# Editing a minibinder for a Sphingobium hemerythrin-like protein

The target is a hemerythrin-like domain-containing protein from an unclassified Sphingobium.

Target sequence: MIDHKQLTDEHEELAVIALELRRLMGKQEPDIEAVTRERWRLGYRLAIHLAREDKHVYPELKRHTDARIATLATAYEAEMGSLDQQYRDYMARWNSGGITTHWQGFCTETLAIIDALENRIAREEQELYPMLGRSGTGELPFRR

Starting binder: MEKEEIKELKEEVEELKEEFEEELKEIEEEVKGDPKKLKRAKLLKIVLENYVQDLNFINFKSPETYKEAMEEMKKDVKERMKAIKQ

Here is the predicted structure of the unmutated complex.
Amino acid sequence: MIDHKQLTDEHEELAVIALELRRLMGKQEPDIEAVTRERWRLGYRLAIHLAREDKHVYPELKRHTDARIATLATAYEAEMGSLDQQYRDYMARWNSGGITTHWQGFCTETLAIIDALENRIAREEQELYPMLGRSGTGELPFRR
Amino acid sequence: MEKEEIKELKEEVEELKEEFEEELKEIEEEVKGDPKKLKRAKLLKIVLENYVQDLNFINFKSPETYKEAMEEMKKDVKERMKAIKQ
Repeated sequence: MIDHKQLTDEHEELAVIALELRRLMGKQEPDIEAVTRERWRLGYRLAIHLAREDKHVYPELKRHTDARIATLATAYEAEMGSLDQQYRDYMARWNSGGITTHWQGFCTETLAIIDALENRIAREEQELYPMLGRSGTGELPFRR
Repeated sequence: MEKEEIKELKEEVEELKEEFEEELKEIEEEVKGDPKKLKRAKLLKIVLENYVQDLNFINFKSPETYKEAMEEMKKDVKERMKAIKQ
């Protein structure tokens, strides 16, 4: 049984990191040590969170007795693969040297990653996570 | 001197990098039948290279702040390795 509170606590941690990254990117010049440390925190927290979902959320939902829940969980899992690729490309593109010399380009791309992450978190809390608390007797969160 | 202490810490980081790269090779073999886990292991290898590059690039104020960043890297890499294997 997955702990719904643990999942939402992890989302709150990611939101705190996202807020700090937005603050740092509001500066005219990079605080490279702070930006780098927050990027490391983002990557770590995201990796741990995604691994927890893969181990505990998707397998449970994919074996749900309601086939529509299992189908939705499968679609969500596939969509997460797109964000994973976007994030890997972003990490491969940017290192400390490039950040300092191309600050505005870095900020633009980092904001896009943050926006995608925050949108995914909102959808998980609104659509995916509610299905974990309802085993075959509750109303489906979405009907289409 | 602080320069000598930071030099010693950088040598320690290179040793950690080699140890982690060996562990990652083992993890890649262990999880090669699981495409998602394999991709995560390959990503962690890129992340490890980025960690080490950042530790070499950034002018830390002191050996203490360098060591704090190095310990954060160690902890993060170890926890991600565990998560991949689960």

Every structure here, and the effect of every edit, comes from computational prediction rather than measurement.

## The second helix and the loop beyond it

We begin with Y51L+F57Y. The binder's Tyr51 rests against the target's Trp40, while its Phe57 covers target residues Ser96, Gly97 and Thr100. The pair is predicted to destabilize the complex severely. Leu51 still meets Trp40, but Tyr57 loses Thr100, and the binder's Lys36 gives up its salt bridges to the target's Asp54 and Glu77. Either edit could be responsible, and we keep the starting design.

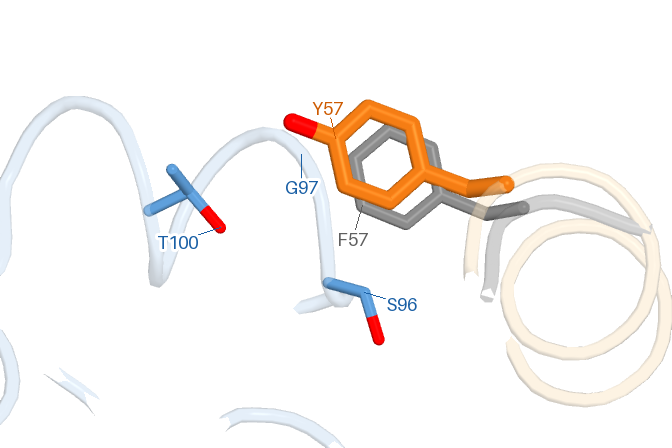
F57Y beside Ser96, Gly97 and Thr100, with the old side chain in gray, the new one in orange and target residues in blue. Throughout, dashed lines are the polar contacts of just the one model drawn; the text follows the consensus of the predictions, so the two can differ.

Now take Y51Q alone, replacing that same tyrosine against the target's Trp40. This variant outperforms the start in silico and becomes the current lead. Gln51 keeps the contact, and the binder's Met73 now reaches Trp40 too. Perhaps a slimmer side chain lets the neighboring helix settle closer to the tryptophan.

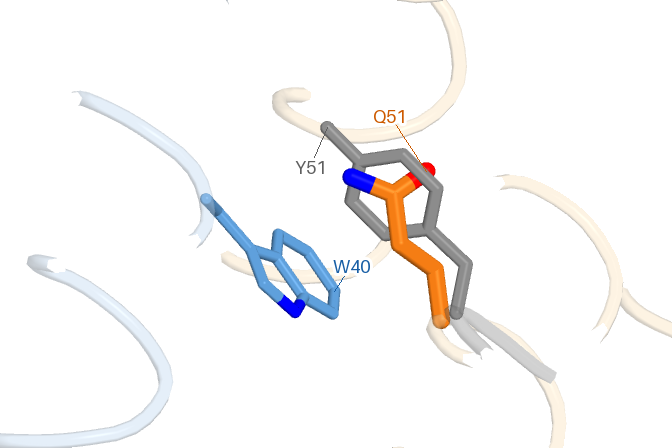
Y51Q next to the target's Trp40.

Next comes I46F, where the binder's isoleucine only grazes the target's Arg88. The prediction is a less stable complex, so we leave this edit behind. Phe46 finds no consistent partner, and the binder's Asn50 loses its hydrogen bond to the backbone of the target's Met91. The ring may be unsettling this stretch of helix.

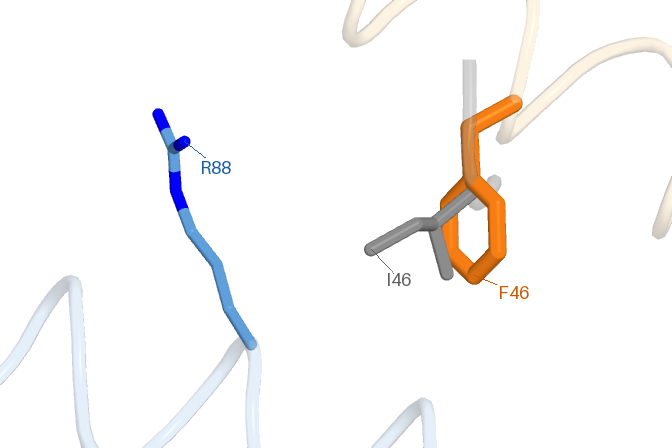
I46F near the target's Arg88.

What about I27L+I58L? The binder's Ile27, in its first helix, has no lasting contact with the target, while Ile58, in the loop after the second helix, touches the target's Glu33, Thr36 and Ser96. Together the edits are predicted to stabilize the complex, and both enter the current lead. Leu27 stays out of the interface, and Leu58 trades Ser96 for the target's Ile32. That hydrophobic pairing is a plausible explanation, although we cannot separate it from an effect of Leu27 on the fold.

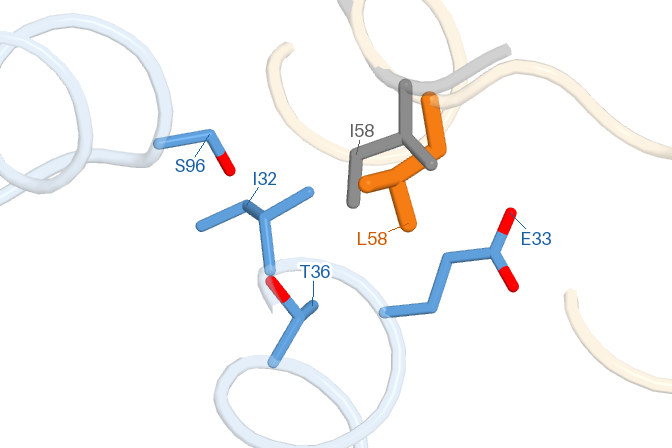
I58L among the target's Ile32, Glu33, Thr36 and Ser96.

F57E+Q86E changes the binder's ring over target residues Ser96, Gly97 and Thr100, along with its terminal glutamine, which lies against the target's Lys55. In silico, this variant badly underperforms the current lead. Glu86 gains a salt bridge to Lys55 and Glu57 hydrogen-bonds to Ser96, but the packing on Gly97 and Thr100 disappears, and the binder's Leu58 slips off Ile32. The new polar bonds probably cannot make up for the lost nonpolar cover.

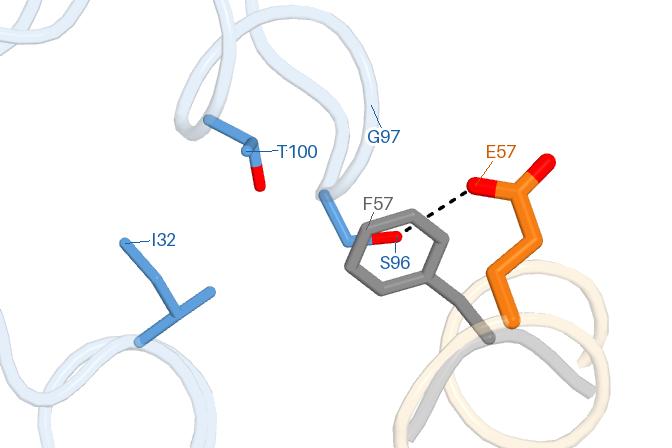
F57E with the target's Ile32, Ser96, Gly97 and Thr100.

## Along the second and third helices

T65S removes a methyl group from a threonine in the binder's third helix that has no regular partner on the target. The edit is predicted to destabilize the complex sharply. The variant cannot be placed reliably on the target, and the contacts do not tell us why.

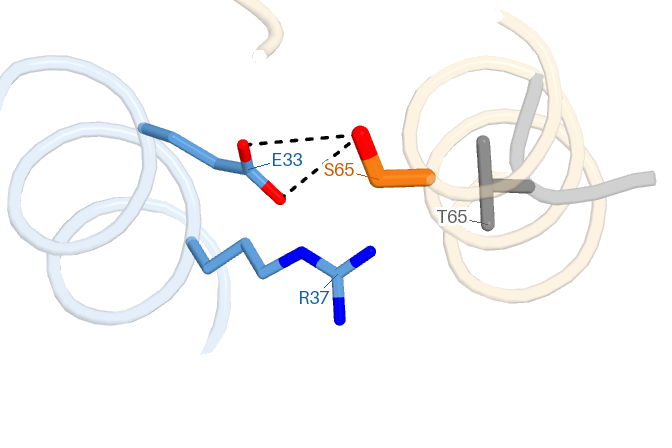
T65S, shown with the target's Glu33 and Arg37.

With L43F we return to the binder's second helix, where Leu43 nestles against the target's Tyr87, Arg88 and Met91. Predicted stability is essentially unchanged, so the current lead stands. Phe43 keeps Arg88 and Met91 but lets go of Tyr87, and the binder's Ile46 loses Met91. New hydrogen bonds from the binder's Gln53 and Asp54 to the target's Ser96 may offset those losses.

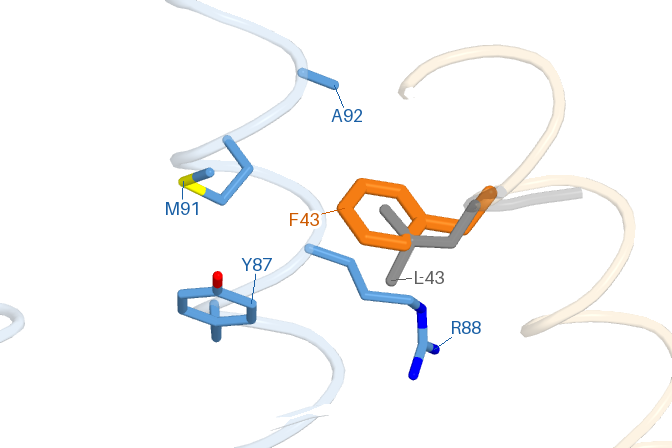
L43F beside the target's Tyr87, Arg88, Met91 and Ala92.

In the third helix, E72F replaces a binder glutamate that leans on the target's Trp40. This variant performs on a par with the current lead in silico and is not adopted. Phe72 spreads across the target's Trp40, Arg41 and Tyr44, while the binder's Arg80 shifts from Tyr44 to the target's Gly43. The wider contact may simply rearrange the packing without improving it.

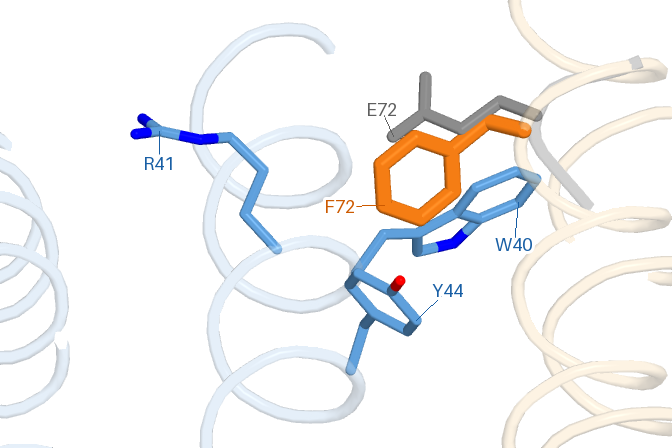
E72F with the target's Trp40, Arg41 and Tyr44.

Now we combine I46F+F57E. In the current lead, the binder's Ile46 sits against the target's Met91 and Ala92, and Phe57 still covers the target's Ser96, Gly97 and Thr100. The predicted destabilization is large. No dependable binding arrangement emerges, so we have no new contacts to inspect. I46F was unfavorable alone and F57E belonged to another weak variant, so both may contribute.

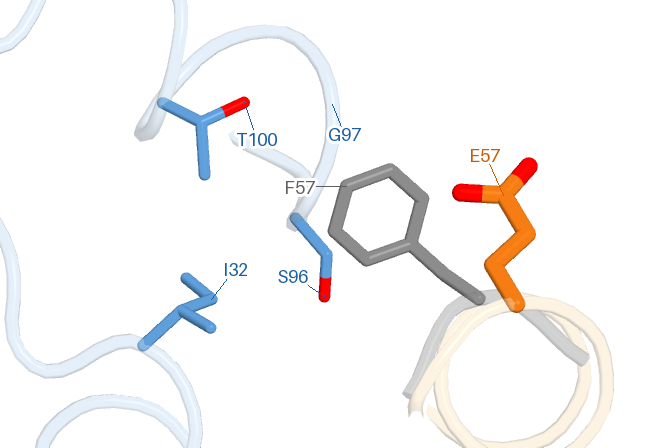
F57E, laid onto the earlier design's pose, with the target's Ile32, Ser96, Gly97 and Thr100.

L43F+A83G revisits the binder's leucine against target residues Tyr87, Arg88 and Met91, and also changes its Ala83, which just brushes the target's Ile48 and Ala51. Here the variant underperforms by a wide margin in silico. Phe43 again loses Tyr87, and Gly83 only skims Ala51. Since L43F alone was neutral, suspicion falls on the glycine, whose flexibility could fray the end of the third helix.

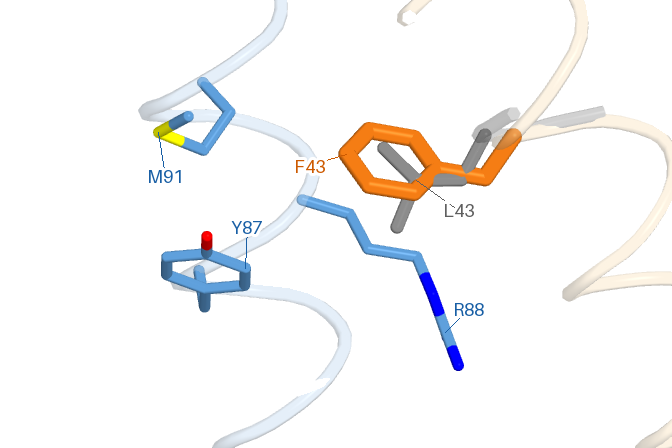
L43F against the target's Tyr87, Arg88 and Met91.

## Around the target's Thr36, Trp40 and Tyr44

L58Y takes us back to the binder's loop, where leucine touches the target's Ile32, Glu33 and Thr36. A much less stable complex is predicted. The binder's position becomes uncertain, possibly because tyrosine is too long or too rigid for a site that accommodates leucine and isoleucine.

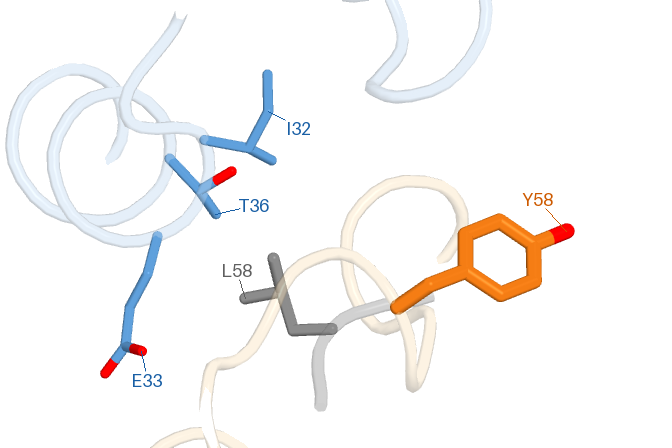
L58Y near the target's Ile32, Glu33 and Thr36.

Consider D54F+R80I. The binder's Asp54 contacts the target's Thr36 and Trp40 and hydrogen-bonds to Trp40 and Ser96, while its Arg80 lies along the target's Tyr44 and Ala47. This pair underperforms heavily in silico. Phe54 touches the target's Thr36, Arg39, Asn95, Ser96 and Ile99, but it leaves Trp40 and cannot make the aspartate's hydrogen bonds. Ile80 keeps Tyr44 and Ala47 and adds the target's Ile48. Extra nonpolar contact seems a poor substitute for well-placed polar groups, though either edit could carry the cost.

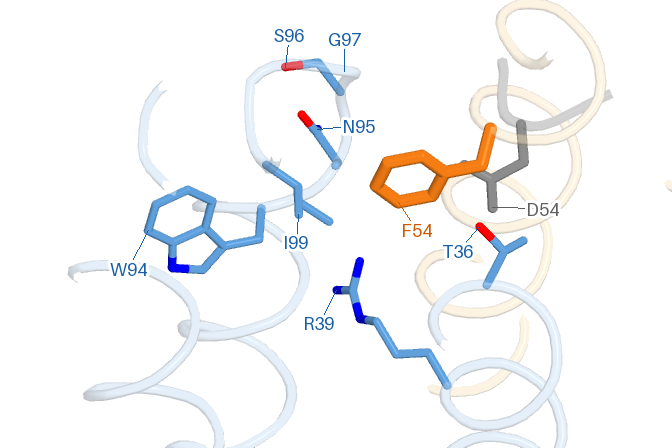
D54F surrounded by target residues including Thr36, Arg39, Asn95, Ser96 and Ile99.

R80K changes only that binder arginine on the target's Tyr44 and Ala47, keeping its positive charge. It is predicted to destabilize the complex greatly. The variant has no trustworthy placement, so charge alone appears insufficient. Arginine's reach and flat guanidinium group may suit the tyrosine surface in a way that neither lysine nor isoleucine can.

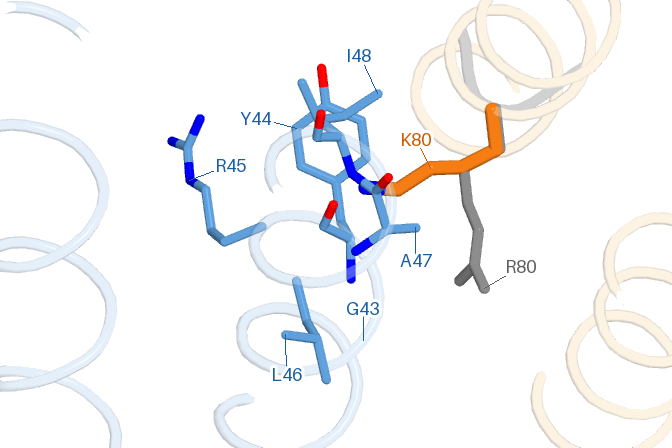
R80K, laid onto the earlier design's pose, near target residues including Gly43, Tyr44, Ala47 and Ile48.

In F57N+E79K, we replace the binder's ring over the target's Ser96, Gly97 and Thr100, and reverse the charge of its Glu79, which touches the target's Tyr44. The result falls far short of the current lead in silico. How this variant would sit on the target is unresolved. Asparagine offers little nonpolar surface, and a lysine beside the binder's Arg80 could add repulsion, but we cannot apportion the effect.

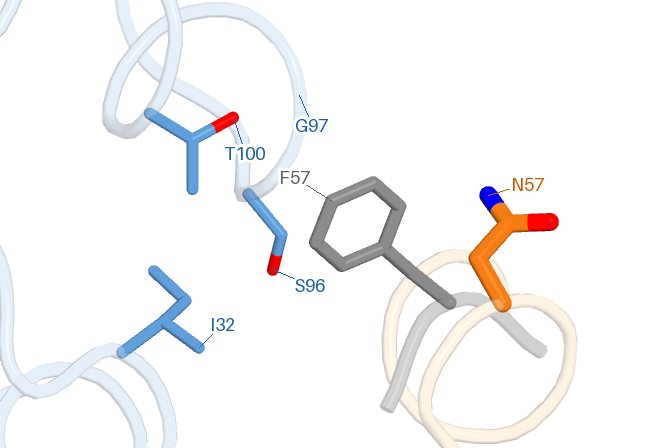
F57N, laid onto the earlier design's pose, with the target's Ile32, Ser96, Gly97 and Thr100.

Q51D+F57E puts acids in place of the binder's glutamine on the target's Trp40 and its phenylalanine on the target's Ser96, Gly97 and Thr100. Together they are predicted to destabilize the complex drastically. Again, no convincing arrangement appears. Crowding negative charges around the binder's Asp54 may be costly, but with the ring also gone, we learn little about Asp51 itself.

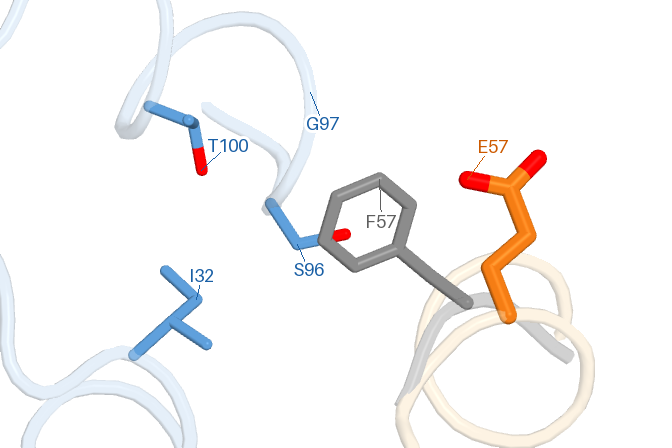
F57E shown with the target's Ile32, Ser96, Gly97 and Thr100.

Q51M swaps that same binder glutamine, resting on the target's Trp40, for a nonpolar residue of similar length. Predicted stability holds steady, and we keep Gln51. Met51 also lies against Trp40, suggesting that a slender, flexible shape matters more here than the amide group.

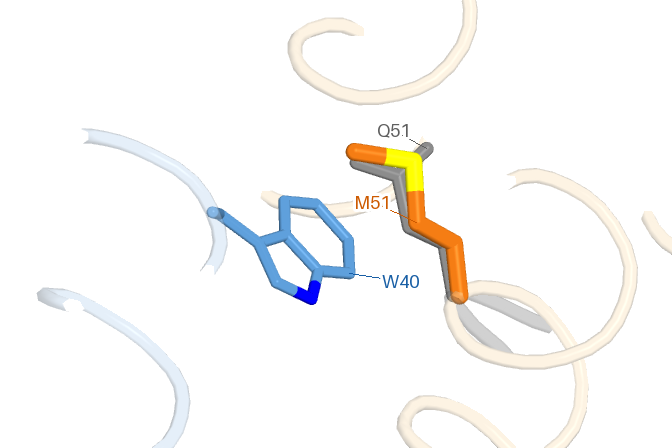
Q51M next to the target's Trp40.

## The interface as a whole

The best design carries I27L+Y51Q+I58L. It far outperforms the start in silico, and its interface is predicted with confidence.

Final binder: MEKEEIKELKEEVEELKEEFEEELKELEEEVKGDPKKLKRAKLLKIVLENQVQDLNFLNFKSPETYKEAMEEMKKDVKERMKAIKQ

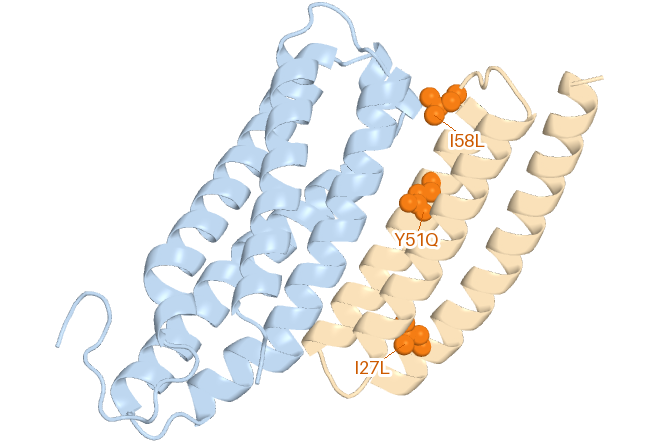
The whole final complex, with the target in pale blue, the binder in pale orange and side chains that differ from the start as orange spheres.

So what does this target want? The predictions favor surrounding its Trp40 with a slender glutamine or methionine at binder position 51, supported by the binder's Leu55, Met73 and hydrogen-bonding Asp54. They favor leucine at binder position 58, reaching the target's Ile32, and arginine at 80, against its Tyr44. They also favor phenylalanine at 57 over the target's Ser96, Gly97 and Thr100, although the evidence for binder positions 54 and 57, and for leucine over isoleucine at 58, comes from paired edits.

Further along, the binder's Leu43 and Ile46 provide nonpolar packing around the target's Met91, and its Asn50 hydrogen-bonds to that residue's backbone. The binder's Lys36 and Arg40 supply positive charge for the target's Asp54, Glu77 and Asp84, though neither was edited.

Phenylalanine is tolerated at binder positions 43 and 72 without a predicted gain. The predictions favor avoiding phenylalanine at 46, tyrosine at 58, serine at 65, lysine at 80 and, less certainly, polar residues at 57 and glycine at 83. Above all, they favor side chains that fit each site over those that merely touch more of the target.